The starting design is an antibody Fv modelled against transcription factor E2F2 from Araneoidea. All structures and binding changes here come from computer prediction, with no laboratory measurement.

Target sequence: MEIVSGKGVDKPRYDTSLGQLTKKFLKLLSDATDGIINLNAACTRLAVPKRRLYDITNVLEGIGLIQKKSRNNIQYMGRSIFML

Starting design: VH: EVKLHQSGAELVNPGASVKISCKAPGYSITNSNIEWVKQRPGHGLEWIGEILPLFDFTNYNEKFKDKATFTADTSSNTAYMQLSSLTSDDSAVYYCAKDGKAYWGQGTTVTVSS VL: DIELTQSPSSMYASLGERVTITCKASQDIRKFLNWFQQKPGKSPKTLIYHATNLADGVPSRFSGSGSGQDYSLIISSLEFEDMGIYYCLQSLGSPPTFGGGTKLELK

Predicted structure:
Amino acid sequence: MEIVSGKGVDKPRYDTSLGQLTKKFLKLLSDATDGIINLNAACTRLAVPKRRLYDITNVLEGIGLIQKKSRNNIQYMGRSIFML
Amino acid sequence: EVKLHQSGAELVNPGASVKISCKAPGYSITNSNIEWVKQRPGHGLEWIGEILPLFDFTNYNEKFKDKATFTADTSSNTAYMQLSSLTSDDSAVYYCAKDGKAYWGQGTTVTVSS
Amino acid sequence: DIELTQSPSSMYASLGERVTITCKASQDIRKFLNWFQQKPGKSPKTLIYHATNLADGVPSRFSGSGSGQDYSLIISSLEFEDMGIYYCLQSLGSPPTFGGGTKLELK
């Protein structure tokens, strides 16, 4: 009898490259009906800690692709003229 | 003043592909959101999609996801749109736009022969 | 998709006249609305972004107003160079969508 260990492993949630996580976040945000996403909801949907999303949102805000609307709400600005 | 330069007009056969370039001399496209827009006489303007080269992020209007493919070459500072399987409905002027449409290219006319 | 209805589809106006062009969205777009001008054979030129902000190099006779579903582009005193087609665009929803255009002609 052989023991099969290939069960649907509960993979630890691991950080893919920051670039790949950023692409997933941007897709989530750009597909939102009004371009707004709640960071807590994003953490849940992407299965990452909120600190990881802060790394991403800091970069995106720095290049003008997002605007922080409130403590936990992010507005996608990629289809709007960037604030300089 | 930022100016986007697009490749020249194309006369192409049905079923072919065409690749349109969009260049931003003097300005990096790496951190820019580049958008593509279609304009047909009598049909107005349609948004095709967007690319952010920094992350190789693309987002397509569902109507165009099987028609258009975006790429960018940051070393040459050039964005591209390829249109495939061309039909007469693809005859249009195509624009690139940068930074949320603050800047527009001059347009590229694609004519698909009947 | 969010629909934008521009009014009027075309109009004639005299030099010096105040011109108002409207754009109505099918739902609240929270000022994610741009206005563009396009002259024959030319690319669009952004006039107004985020409903009320004047783009760089655009004359101050242009202004934008509105919120929610109802937006306007205003030319306070029409000049000859203002002839062309004006488009609104909403950039909140996916996909972004354009209004049908308003052709502005000198009377």
């Amino acid at each position: 009898m052989e023991i099969v260990s290939g069960k649907g492993v509960d993979k630890p949630r691991y950080d893919t490259s920051l670039g790949q996580l950023t692409k997933k976040f941007l897709k989530l945000l750009s597909d939102a009906t009004d371009g707004i996403i709640n960071l807590n909801a994003a953490c849940t949907r992407l299965a990452v800690p909120k600190r990881r999303l802060y790394d991403i949102t800091n970069v995106l805000e720095g290049i003008g692709l997002i605007q922080k609307k409130s403590r936990n709400n992010i507005q996608y600005m990629g289809r709007s003229i960037f604030m300089l | 003043e930022v100016k986007l330069h697009q490749s020249g007009a194309e006369l192409v056969n049905p079923g072919a592909s065409v690749k349109i370039s969009c260049k931003a001399p003097g300005y990096s496209i790496t951190n820019s959101n580049i958008e593509w827009v279609k304009q047909r006489p009598g049909h107005g303007l349609e948004w095709i999609g967007e690319i952010l080269p920094l992350f190789d992020f693309t987002n397509y209007n569902e109507k165009f996801k099987d028609k258009a493919t975006f790429t960018a070459d940051t070393s040459s500072n050039t964005a591209y749109m390829q249109l495939s399987s061309l039909t007469s409905d693809d005859s249009a002027v195509y624009y690139c736009a940068k930074d949320g449409k603050a800047y527009w290219g001059q347009g590229t006319t694609v004519t698909v022969s009947s | 998709d969010i629909e934008l209805t521009q009014s009027p589809s075309s109009m004639y106006a005299s030099l010096g006249e105040r011109v108002t062009i409207t754009c109505k969205a099918s739902q609240d777009i929270r000022k994610f609305l741009n206005w563009f001008q396009q002259k024959p054979g030319k690319s669009p030129k952004t006039l107004i972004y985020h409903a009320t902000n004047l783009a760089d190099g655009v004359p101050s006779r242009f202004s934008g107003s509105g919120s929610g579903q109802d937006y306007s582009l205003i030319i306070s005193s029409l000049e000859f160079e203002d002839m062309g087609i004006y488009y609104c665009l909403q950039s909140l929803g996916s996909p972004p969508t354009f209004g049908g255009g308003t052709k502005l002609e000198l009377k």

Numbering is sequential along each chain. Antibody residues are marked heavy or light, and all others belong to the target.

Heavy CDR-H2 lies against a target helix, with heavy Phe55 on Thr22 and heavy Phe57 on Leu26 and Lys27. Both chains meet the target loop from Met77 to Phe82, where Arg79 forms a salt bridge with heavy Glu50. Light Arg30 hydrogen-bonds to Gln75 and the Asp34 backbone. Each trial is compared with the baseline, the best design so far, which begins as this one.

The first trial combines heavy Gly100Ser, heavy Lys101Ser and light Arg30Phe, and is predicted to be very harmful. No reliable binding arrangement emerges. Serine may be too short to replace the hydrogen bond from heavy Lys101 to the target's Arg79 backbone, and phenylalanine cannot supply the polar bonds of light Arg30. The baseline stands.

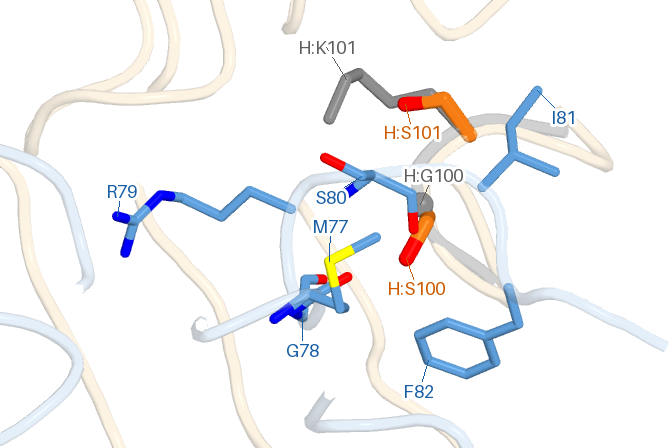
Heavy Gly100Ser and Lys101Ser are laid onto the earlier pose beside target Met77 to Phe82, with old side chains gray, new ones orange and target residues blue. Throughout, dashed lines are the polar contacts of just the one model drawn; the text goes by what most predictions agree on, which may be fewer bonds.

Heavy Asn59Thr with light Phe32Tyr is also predicted to be very harmful, leaving the placement uncertain. Heavy Asn59 only grazes the target, whereas light Phe32 rests against Gln75 and Met77. An added hydroxyl may fit poorly there, but the paired swaps cannot be separated, and neither is kept.

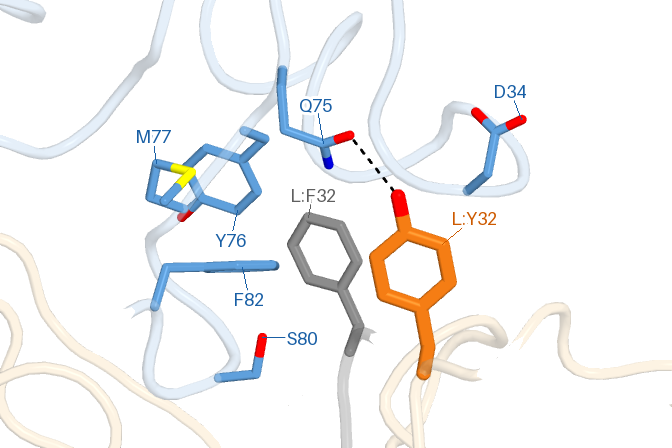
Light Phe32Tyr is shown near target Gln75, Tyr76 and Met77.

For heavy Glu35Asn, light Gly93Phe and light Pro96Lys, the prediction is severe harm. Light Phe93 gains contact with target Thr33 and Asp34, and light Lys96 bonds to the Gly78 backbone. However, heavy Asn35 has no stable contact, and heavy Asn33 loses Leu65 and its own bond to Gly78. The new contacts apparently fail to repay these losses, so the baseline stays.

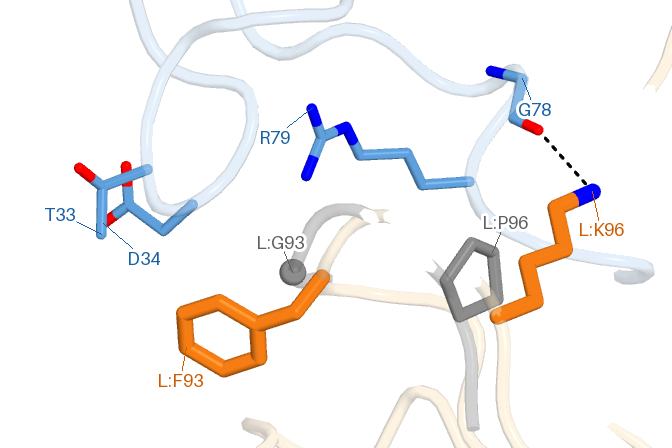
Light Gly93Phe and Pro96Lys appear with target Thr33, Asp34, Gly78 and Arg79.

The next trial, heavy Asp99Glu, heavy Lys101Tyr and light Tyr49Ala, is predicted to be harmful. Heavy Glu99 only brushes target Phe82, which the aspartate lay against, and heavy Tyr101 lacks the lysine's bond to the Arg79 backbone. Light Ala49 meets Phe82 instead of Ile81, while heavy Glu50 loses packing with Tyr76 and Arg79. The hold on the loop seems looser, and the swaps are dropped.

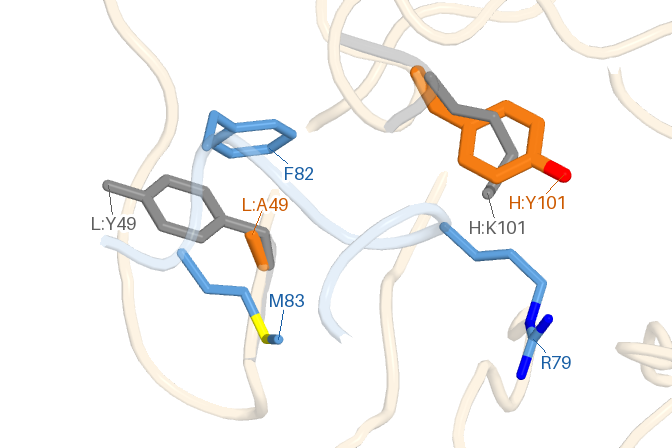
Light Tyr49Ala and heavy Lys101Tyr are shown near target Arg79, Phe82 and Met83, with the old binder laid onto the new pose.

Heavy Glu35His with light Tyr49Ile is predicted to be harmless, though it brings no gain. The antibody shifts: heavy His35 reaches target Ile81, and light Ile49 leaves Ile81 for Phe82 and Leu84. These nonpolar contacts may offset lost packing at Tyr76, Gly78 and Arg79. The baseline is unchanged.

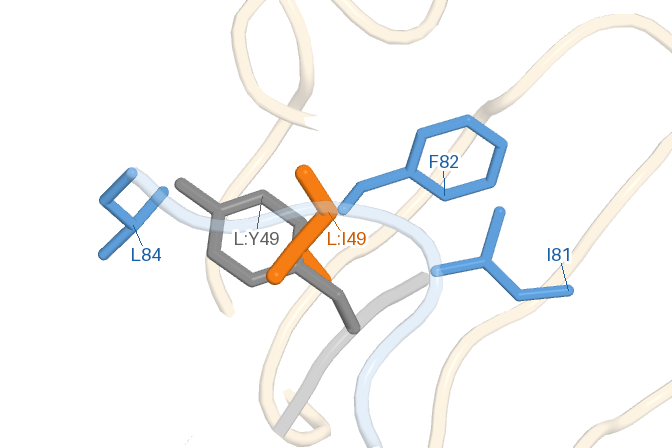
Light Tyr49Ile sits beside target Ile81, Phe82 and Leu84.

Together, heavy Asn33Leu, light Ser91Ala and light Ser94Asn are predicted to be helpful. Heavy Leu33 gives up the bond to the target's Gly78 backbone but still lies against Gly78 and Leu65, a natural partner for a hydrophobic side chain. Light Ala91 trades a hydrogen bond to Ser80 for packing. Light Asn94 bonds to the Ser30 backbone, which the serine scarcely reached, and heavy Asp56 gains a salt bridge with Lys23. All three swaps enter the baseline.

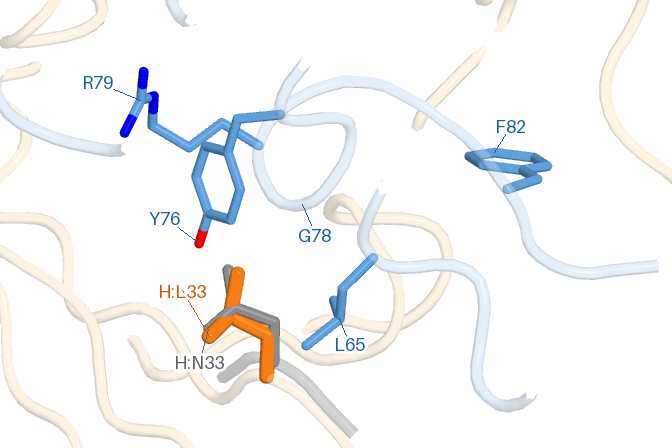
Heavy Asn33Leu is shown with target Leu65, Tyr76 and Gly78.

A trial of light Leu92Ala, Asn94Gln and Pro96Ala is likewise predicted to be helpful. Light Ala92 loses the leucine's contact with target Asp34 but bonds to Arg79 through its backbone. Light Gln94 redirects its hydrogen bond from Ser30 to Arg79, and light Ala96 keeps the proline's contact there. Heavy Glu50 gains a bond to the Arg79 backbone as heavy Lys101 loses one, and the Lys23 salt bridge lapses. CDR-L3 appears to enclose the arginine better, and this becomes the baseline.

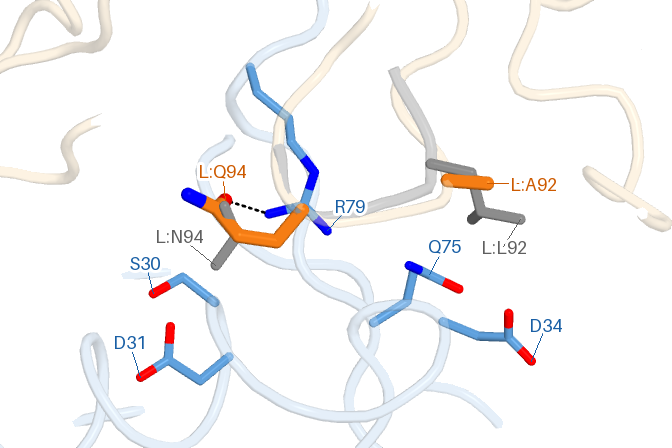
Light Leu92Ala and Asn94Gln appear with target Ser30, Asp34 and Arg79.

Considerable harm is predicted for heavy Leu52Ile, light Arg30Ser and light Leu89Pro. The antibody moves, and heavy Ile52 exchanges target Ile63 for Leu26 and Leu65. Light Ser30 bonds to Asp34 but loses Gln75. Light Pro89 touches Phe82 instead of Ser80 and Ile81, and light Phe32 loses Met77. Removing the arginine's positive charge from near Lys69 evidently does not compensate, and the set is discarded.

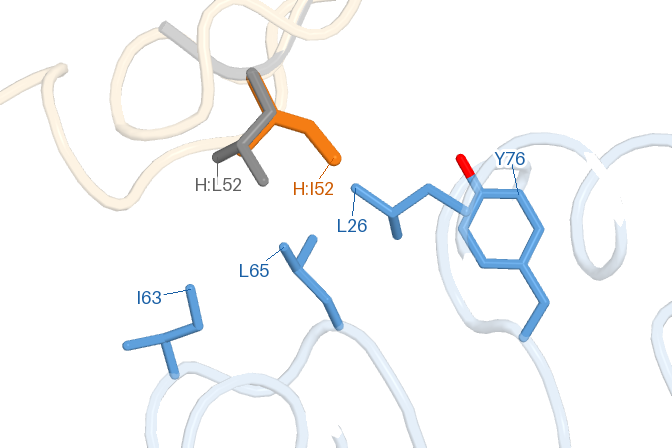
Heavy Leu52Ile is drawn among target Leu26, Ile63, Leu65 and Tyr76.

Heavy Gly100Leu, light Gly93Asp and light Gln94Trp are predicted to be very harmful, with no dependable pose. In the retained baseline, heavy Gly100 bonds backbone to backbone with target Met83, while light Gly93 and Gln94 bond to Arg79. Such close approaches may leave little room for added bulk.

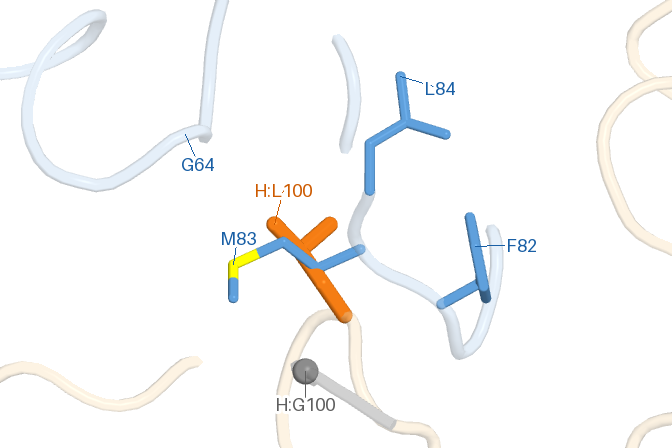
Heavy Gly100Leu is laid onto the earlier pose near target Phe82, Met83 and Leu84.

The pairing of heavy Phe55Tyr and light Ala92Leu is predicted to be helpful. Heavy Tyr55 keeps target Thr22 and extends to Gly19, whose lack of a side chain leaves room for a ring. The restored light Leu92 regains Asp34, taking over packing from light Arg30, and keeps the backbone bond to Arg79. That bond therefore does not require alanine. Both swaps join the baseline.

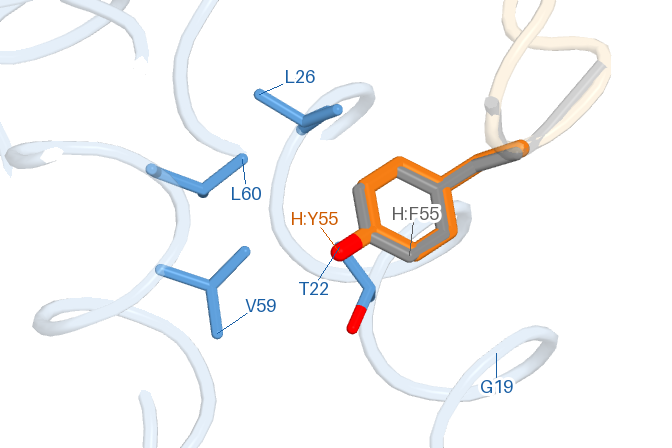
Heavy Phe55Tyr is shown with target Gly19, Thr22 and Leu26.

With heavy Tyr55Lys, light Tyr49Gly and light Ala91Ser, the predicted effect is very harmful, and no convincing complex forms. The swaps remove the rings lying on the target's Gly19, Thr22 and Phe82, and return a hydroxyl beside Arg79 and Ser80. Earlier designs bound in the models with light Ser91, so lost aromatic packing is the likelier cause. None is kept.

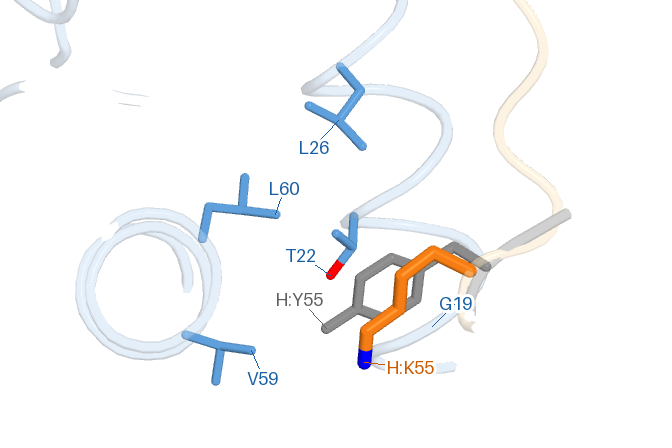
Heavy Tyr55Lys is laid onto the earlier pose near target Gly19, Thr22 and Leu26.

Heavy Phe57Leu, light Ala91Asn and light Leu92Ala prove very harmful in the prediction. The antibody binds differently, with heavy Leu57 on target Thr22 instead of Lys23 and Leu26, and both light positions lose Arg79. Light Ala92 belonged to an earlier baseline, so suspicion falls on the lost ring or the larger light Asn91. The baseline holds.

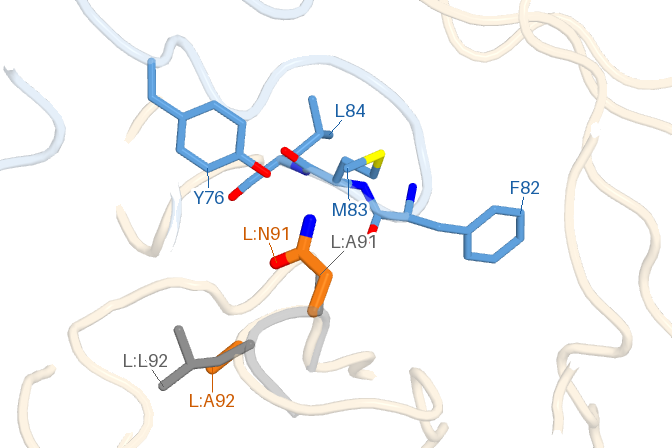
Light Ala91Asn and Leu92Ala appear near target Tyr76, Phe82 and Met83, with the old binder laid onto the new pose.

The combination of heavy Glu35Gln, heavy Ala102Gly and light Gly93Asp is predicted to be strongly harmful. In a shifted pose, heavy Gln35 largely loses target Arg79 and Ile81, and heavy Gly102 scarcely reaches Phe82. Light Asp93 gives up the backbone bond to Arg79 and pairs with Lys27, but sits near the like-charged Asp31. New salt bridges, including heavy Glu50 with Arg79, do not rescue the design, which is set aside.

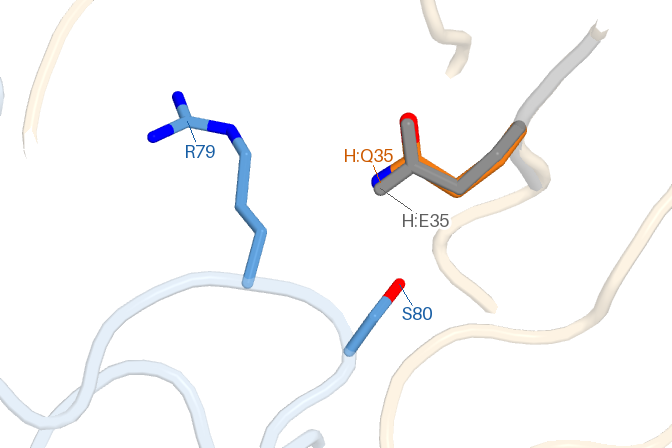
Heavy Glu35Gln is shown near target Arg79 and Ser80, with the old binder laid onto the new pose.

Heavy Tyr55Asp, light Tyr49Phe and light Leu92Val are predicted to do great harm, and the pose becomes unreliable. The light swaps, beside target Phe82 and Asp34, are fairly conservative. The heavy swap again replaces the ring on Gly19 and Thr22 with a charge, making it a plausible but unproven cause. The baseline remains.

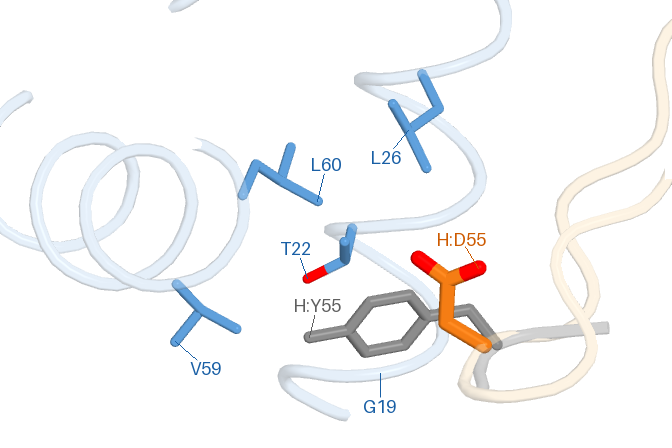
Heavy Tyr55Asp is laid onto the earlier pose beside target Gly19, Thr22 and Leu26.

Heavy Phe57Trp with light Phe32Met is predicted to be very harmful. Heavy Trp57 keeps target Leu26 and exchanges Lys23 for Ser30 and Tyr76. Light Met32 keeps Met77 but loses Gln75, and heavy Leu33 loses Met83. These modest changes do not fully explain so large a decline, and the swaps are rejected.

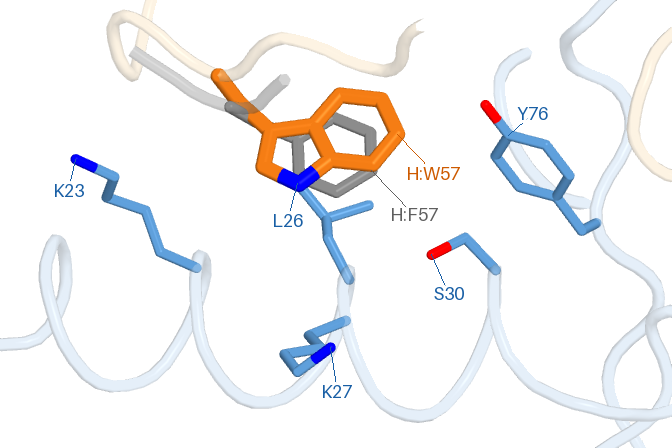
Heavy Phe57Trp is drawn with target Lys23, Leu26, Ser30 and Tyr76.

The best design carries heavy Asn33Leu and Phe55Tyr with light Ser91Ala, Ser94Gln and Pro96Ala. It is predicted to bind far better than the start, with a confidently modelled interface.

Final design: VH: EVKLHQSGAELVNPGASVKISCKAPGYSITNSLIEWVKQRPGHGLEWIGEILPLYDFTNYNEKFKDKATFTADTSSNTAYMQLSSLTSDDSAVYYCAKDGKAYWGQGTTVTVSS VL: DIELTQSPSSMYASLGERVTITCKASQDIRKFLNWFQQKPGKSPKTLIYHATNLADGVPSRFSGSGSGQDYSLIISSLEFEDMGIYYCLQALGQPATFGGGTKLELK

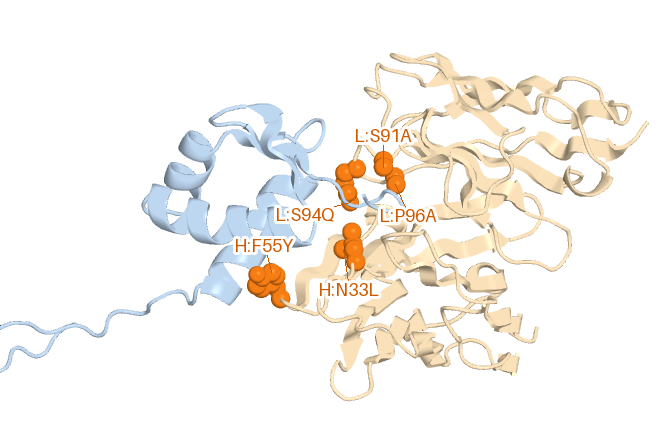
The final complex shows the target in pale blue and the binder in pale orange, with side chains that differ from the start as orange spheres.

Because every trial changes several residues, preferences at single positions remain inferences. The predictions favor enclosing target Arg79 with heavy Glu35, Trp47 and Glu50, small light Ala91 and Ala96, polar light Gln94, and backbone bonds from light positions 91 to 93. Nearby, Ile81 takes hydrophobic partners such as light Phe36 and Leu89, Phe82 meets light Tyr49, and Leu65 and Met83 meet heavy Leu33.

Along the target helix, they favor aromatic heavy Tyr55 and Phe57, with heavy Asp56 opposite Lys23. Around target Asp34, Gln75 and Met77, they favor light Arg30 for hydrogen bonds and light Phe32 and Leu92 for packing. They weigh against a charge at heavy position 55, replacing heavy Gly100 or light Gly93, and new contacts won by loosening the hold on the Arg79 loop.